User: Which surface does this antibody Fv cover on its target, a GNAT family N-acetyltransferase from Mycobacteriales?

Target: MEAVEINAGAWYLRALRDDDRVTDRPALALAGVTDPDYVRACERGWDDETRFTWAVCEPTTGEMLAEIAIEPLGDEGEACLTGYAREGYDEPLAAARPVVRRFAEGALGYTIVG

Starting Fv: VH: QVQLVQSGAEVKKPGASVKVSCKAFGYKSTSGYSHWVRQAPGQGLEWVGWIRLSKGHTRYAQKFQGRVTMTRDTSISTAYMELSRLRSDDTAVYYCARGGGRKSRNTMHYWGQGTMVTVSS VL: DIQMTQSPSSVSASVGDRVTIACQASQSVFFFLNWYQQRPGKAPQLLIYKASNLASGVPSRFSGSGSGTDFTLTINSLQPEDFATYYCQQAFEYPHTFGGGTKLEIK

Co-folded model of the target and the binder:
Amino acid sequence: MEAVEINAGAWYLRALRDDDRVTDRPALALAGVTDPDYVRACERGWDDETRFTWAVCEPTTGEMLAEIAIEPLGDEGEACLTGYAREGYDEPLAAARPVVRRFAEGALGYTIVG
Amino acid sequence: QVQLVQSGAEVKKPGASVKVSCKAFGYKSTSGYSHWVRQAPGQGLEWVGWIRLSKGHTRYAQKFQGRVTMTRDTSISTAYMELSRLRSDDTAVYYCARGGGRKSRNTMHYWGQGTMVTVSS
Amino acid sequence: DIQMTQSPSSVSASVGDRVTIACQASQSVFFFLNWYQQRPGKAPQLLIYKASNLASGVPSRFSGSGSGTDFTLTINSLQPEDFATYYCQQAFEYPHTFGGGTKLEIK
């Protein structure tokens, strides 16, 4: 499916990007994610509906502060939420969690476990 | 082919309860949701809620919260909707519906034939 | 709750005509929009899911378009069996609300 951009209070959630205008690679590197193919893997996850991930962004700069994902667990309609934040940015991740849960339940039809 | 067969029409008095059944044939029933949708005579469709068949979790539209209970018996591939404290404006056809598969949980591909519930004194 | 508004409430058309039915959401539902057909005295049937995907067995004369708040169902070359009521439904957040319906009558 096409990625869905959503708001979480003051924070803005978008698909991860690595293109000629916007790259999340520097922010990913700060969080220890250095695989050059990671963003492409996230894009395939949306396309195949196997993993749904967002960059949690500062709305004025567009800078990625955290990552949150919906991780489907087999065929039974269960999923979990996973995520991490850059040092000092636990608040954006915490704000994103209930919004992403509502999307997982309402739009995707998952039951969130854990 | 997938088929949903509902229990027969019911006539109830105000204040009573009704329990409608929906039996699935040709459908592996351990995943997905059984939705319930009603339609008053001459009116549109109204979502009542769903039950998750594998775990029995439920979600109800707020309008029905406290009056509706959905259950299932996976051993006979059957879902149930019970509506209590019936009023005349609960008169409607009640449909069960199920999604088409893993990527279609929130779509209603398969529908039962409907169960007419009439509430009158 | 997200309100779904359909227009027109009814339409009369001839066999072979092209008909369009509009659906508007009170807030963005992105592409999480379904269309159903209900023939008189029958249960609804899924036509379109996720705004533009034809359900299995649905004739190619049906198409869906739109995203966000504004959606359209189009029937090209109307057939006698298309005489029915059509409902949109948002499937973005609970409760998954329906539009009021559009009754298609054949002249």

Reply: It covers the end of a helix and the following loop, around target F103 to T111, along with the N-terminus and acidic patches near E49 and E78. Numbering is sequential along each chain. Every structure and outcome here comes from computation rather than measurement.

User: Step one is light H96T. The histidine hydrogen-bonds to the backbone of target G106. How would you describe the impact on binding?

Reply: Strongly negative, the prediction says. No reliable pose emerges, so I can only infer that threonine is too short to reach the helix end. The starting design remains the current lead.

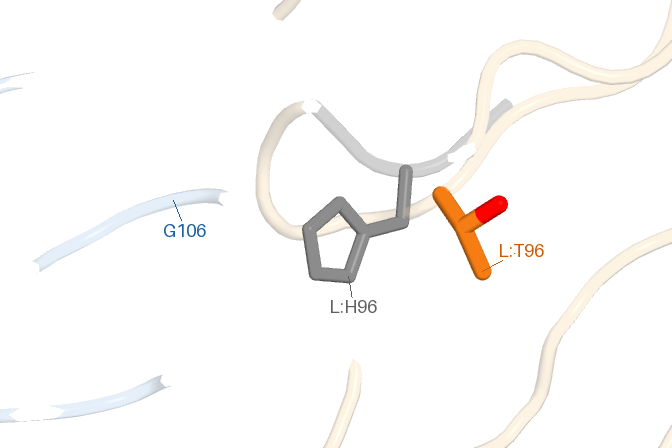
Light H96T beside target G106, with the old side chain gray, the new one orange and the target blue. Only one of the repeated predictions is pictured each time, with dashes for its possible hydrogen bonds; a bond that most other predictions lack is treated as absent in the text.

User: Next is heavy Y33H + light F31H + light F32L. Y33 bonds to target G109's backbone, F31 touches target M1, E2 and V4, and F32 touches target M1, V4, F103 and A107. True or false: this impairs recognition?

Reply: True, predicted recognition falls sharply. Heavy H33 keeps its bond, but light H31 and L32 let go of the target's N-terminus and the pose shifts. Lost hydrophobic cover is a plausible cause, though no edit is isolated.

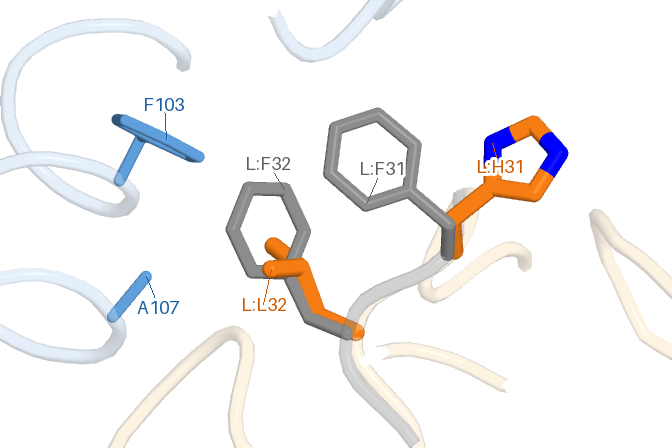
Light F32L + F31H with target F103 and A107, the old binder overlaid on the new pose.

User: Take heavy H57Y + light A91S + light H96Y. H57 grazes target T111, A91 grazes target G106 and A107, and H96 bonds to G106. Characterise the effect.

Reply: Favourable: modelled binding improves, and this becomes the current lead. Heavy Y57 rests against target T111, light Y96 keeps the G106 bond and adds packing, and light S91 stays marginal. The tyrosines may fill space the histidines leave open, but the credit belongs to the set.

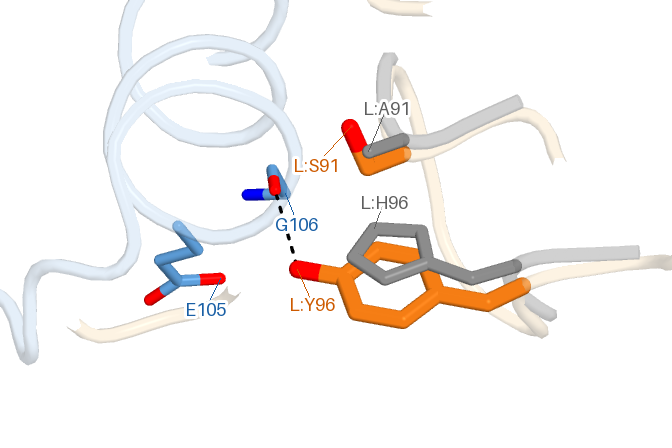
Light H96Y + A91S near target E105 and G106.

User: In heavy G32A + K103R, the glycine has no lasting contact and the lysine lies against target E49. Does the pair hurt or help?

Reply: It helps predicted binding, and both edits carry forward. Heavy A32 stays off the target, while R103 forms a salt bridge with target E49, bonds to D47's backbone and touches D48. Heavy R102 gains backbone bonds there too. Arginine's broad, charged tip probably suits this acidic patch, although alanine could contribute indirectly.

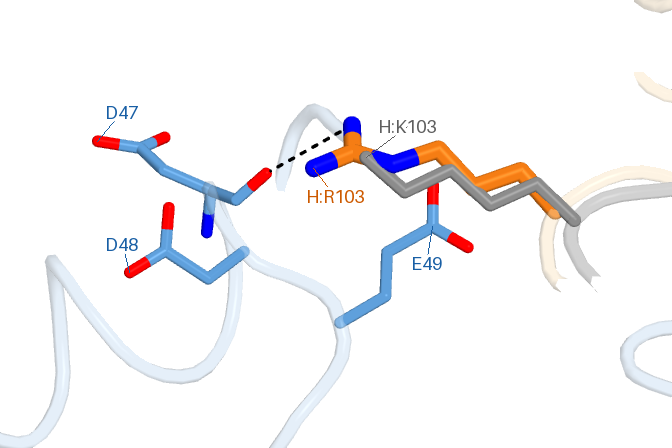
Heavy K103R with target D47, D48 and E49.

User: Now heavy R102K + heavy N106S + light Y94K. The old residues bond to target backbone: R102 at D48 and E49, N106 at G106 and A107, Y94 at E105. Is the target held more firmly than by the current lead?

Reply: No, far less firmly in the model. Heavy K102 switches to a salt bridge with target D75, heavy S106 keeps only the A107 bond, and light K94 merely brushes target E105. Together, the lost backbone bonds probably outweigh the new charge pairing.

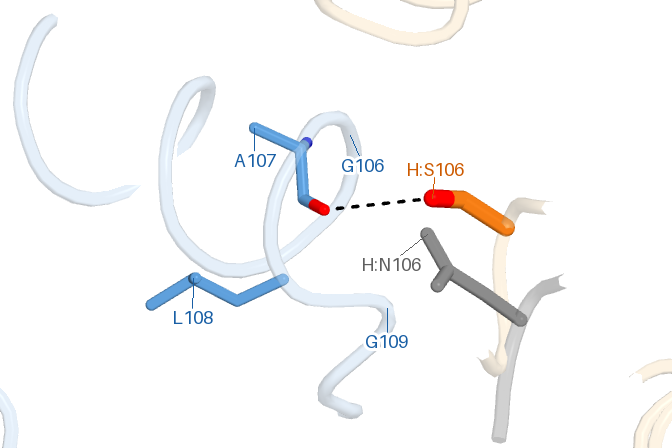
Heavy N106S beside target G106 to G109.

User: Light F31N replaces the ring lying on target M1, E2 and V4. What is its impact?

Reply: Negative for binding, as computed. Asparagine finds no stable contact, and neighbouring light F32 loses target V4. A small polar group seems a poor match for methionine and valine.

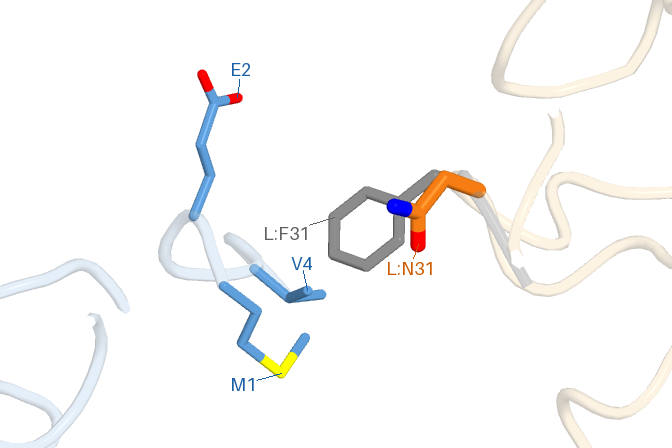
Light F31N with target M1, E2 and V4.

User: Consider heavy R59H + heavy R105Y + light Y96A. R59 pairs with target E105, R105 touches target G77 and bonds to Y110, and Y96 bonds to target G106. Recognition suffers: true or false?

Reply: True, and severely, by prediction. With no dependable pose, new contacts are unknown. Removing the ring at light 96 echoes step one and may be enough, so the cost of each arginine edit is unclear.

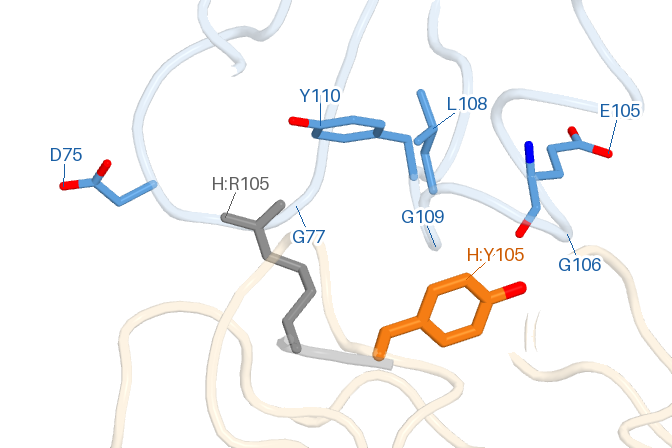
Heavy R105Y overlaid on the earlier pose, with target residues including G77, E105 and Y110.

User: Light F32I changes a residue nestled among target M1, V4, F103, A107 and L108. How would you characterise it?

Reply: Very unfavourable: expected binding drops steeply, and the Fv cannot be placed with confidence. Isoleucine is hydrophobic too, but probably cannot span the N-terminus and helix as the flat ring does. Leucine's reduced reach in step two agrees.

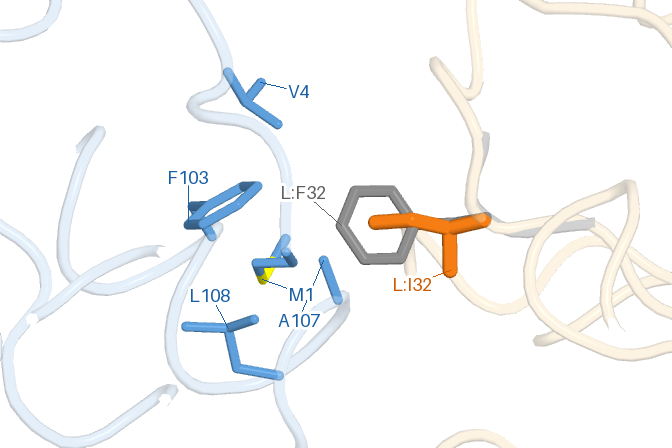
Light F32I overlaid on the earlier pose, among target M1, V4, F103, A107 and L108.

User: Next comes heavy T30N + light K50Q + light F92S. T30 has no settled contact, K50 pairs with target E49, and F92 lies against target F103 and A107. Say whether this hurts or helps.

Reply: It hurts modelled binding. Heavy N30 stays unengaged, and light S92 keeps the main-chain bond to target A107 but loses the packing. Target E49 loses its salt bridges to light 50 and heavy R103. Either kind of loss could explain the decline.

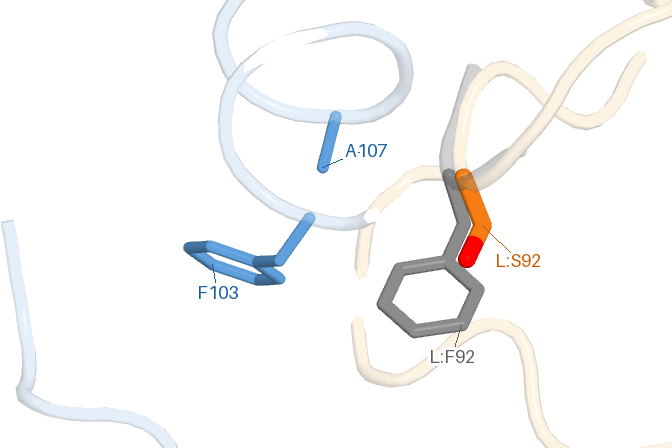
Light F92S beside target F103 and A107.

User: What about heavy Y57S + heavy R102Y + light S91W? Y57 contacts target E78 and T111, R102 bonds to target D48 and E49, and S91 skims target G106 and A107. Is the grip firmer than the current lead's?

Reply: No, it is predicted to be much weaker, with no trustworthy pose. Tryptophan may crowd the helix end while the heavy edits remove hydrogen bonds, but these effects cannot be separated.

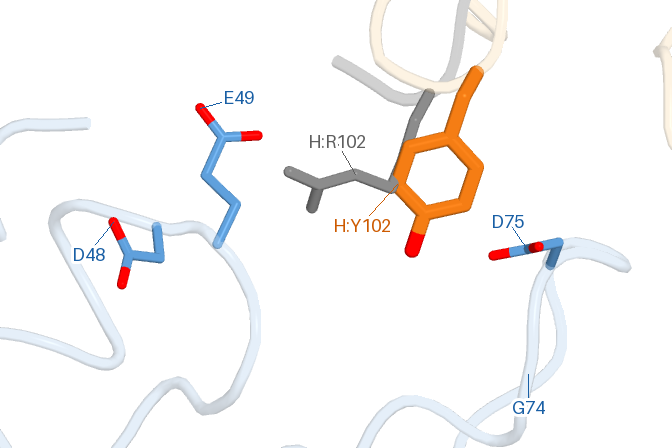
Heavy R102Y overlaid on the earlier pose, near target D48, E49, G74 and D75.

User: In heavy S31Y + light F31L, the serine bonds to target D75's backbone and touches E76, while the phenylalanine covers target M1, E2 and V4. How would you describe the impact?

Reply: Negative, going by computed binding. Heavy Y31 hardly meets target D75, and light L31 makes no sustained contact. As with asparagine, light 31 seems to miss its ring, though the heavy edit may also cost something.

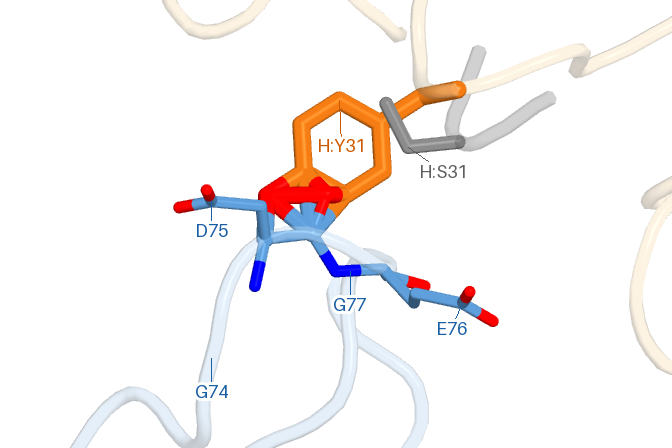
Heavy S31Y beside target G74 to G77.

User: Take heavy N106D + light S91L. N106 bonds to the backbone of target G106 and A107, which S91 only skims. True or false: recognition is impaired?

Reply: True, according to the prediction. Heavy D106 disengages, while light L91 remains peripheral. Aspartate lacks asparagine's amide hydrogens and cannot donate bonds to carbonyls at a helix end, a likely explanation that this pair does not isolate.

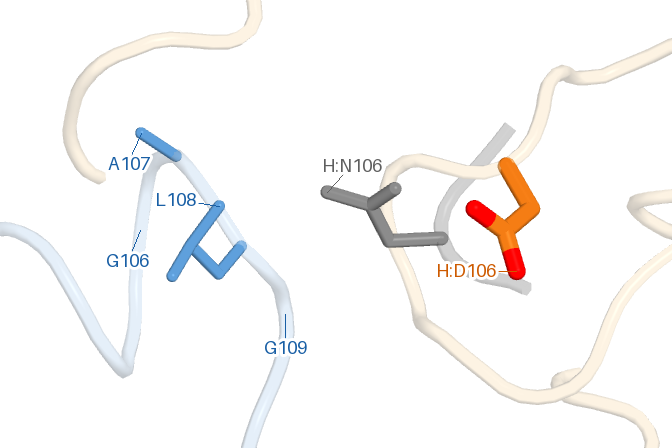
Heavy N106D with target G106 to G109.

User: Heavy Y33L replaces a tyrosine that touches target G109 and bonds to its backbone. Characterise the effect.

Reply: Favourable: predicted binding improves, making this the current lead. Leucine scarcely reaches G109, but heavy R52 now bonds to that backbone in place of target E76's. Heavy T30 bonds to E76, and heavy K55 settles against target E78. Leucine's own contacts don't explain the gain; perhaps it lets its neighbours rearrange.

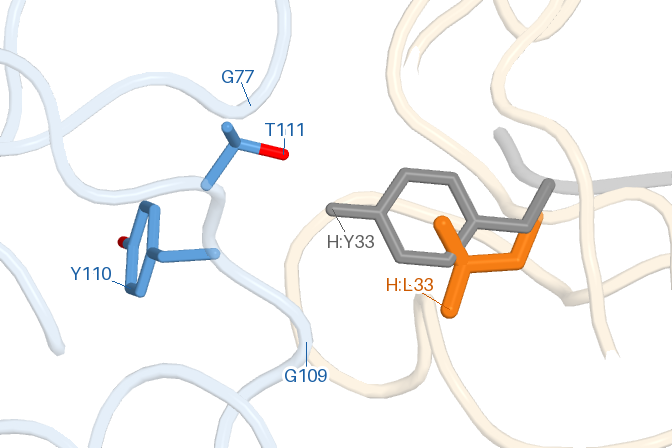
Heavy Y33L near target G77, G109, Y110 and T111.

User: Now heavy N106Y + light F31I. N106 bonds to target G106 and A107, and F31 rests on target M1 and V4. Does this hurt or help?

Reply: It hurts greatly in the model, so the current lead stands. Heavy Y106 bonds to target L108 and Y110 instead, and light I31 only grazes target M1. The new bonds apparently cannot make up for losing both the asparagine and the light-chain ring.

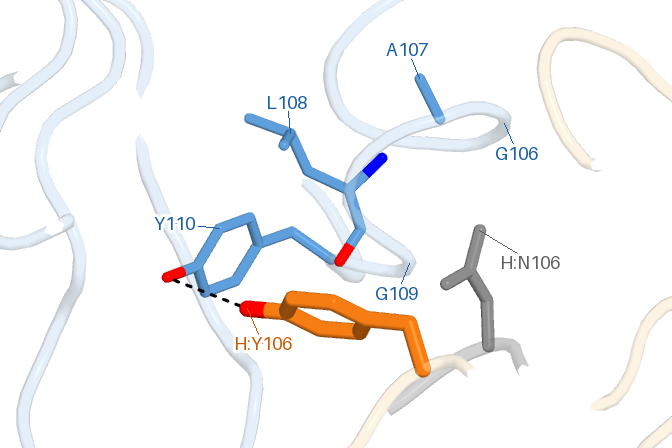
Heavy N106Y beside target G106 to Y110.

User: Which design comes out best overall?

Reply: The one carrying heavy G32A + Y33L + H57Y + K103R and light A91S + H96Y. It is predicted to bind far better than the start, with a confidently modelled interface.

Its sequences: VH: QVQLVQSGAEVKKPGASVKVSCKAFGYKSTSALSHWVRQAPGQGLEWVGWIRLSKGYTRYAQKFQGRVTMTRDTSISTAYMELSRLRSDDTAVYYCARGGGRRSRNTMHYWGQGTMVTVSS VL: DIQMTQSPSSVSASVGDRVTIACQASQSVFFFLNWYQQRPGKAPQLLIYKASNLASGVPSRFSGSGSGTDFTLTINSLQPEDFATYYCQQSFEYPYTFGGGTKLEIK

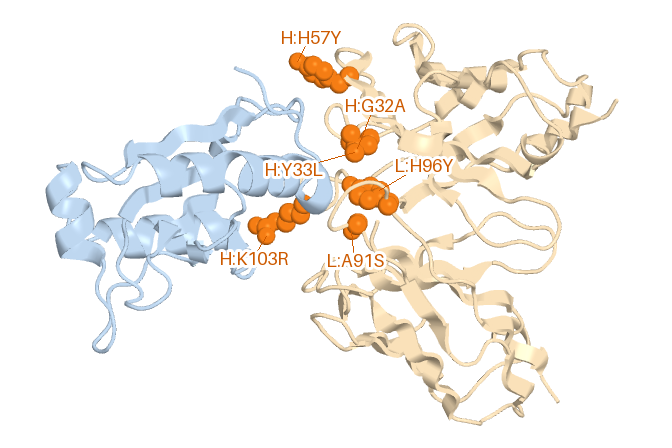
The final complex, with the target pale blue, the binder pale orange and side chains that differ from the start as orange spheres.

User: What does this target want from a binder?

Reply: The predictions favour aromatic rings over the target's N-terminus and F103, supplied by light F30, F31, F32 and F92, with single edits supporting F31 and especially F32. At the helix end, they favour donors that reach the target backbone: heavy N106 and light Y94 and Y96.

Around that core, the model pairs positive side chains with acids: heavy R103 and light K50 with target E49, heavy K55 with target E78, and heavy R59 with target E105. Heavy R52, Y57 and R102 add hydrogen bonds, and leucine is preferred to tyrosine at heavy 33.

The predictions argue against replacing the rings at light 31, 32 or 96 with smaller, non-aromatic side chains. More tentatively, since the evidence comes from combined edits, they discourage changing heavy N106 or R102, removing the salt bridges to target E49, or putting bulk at light 91.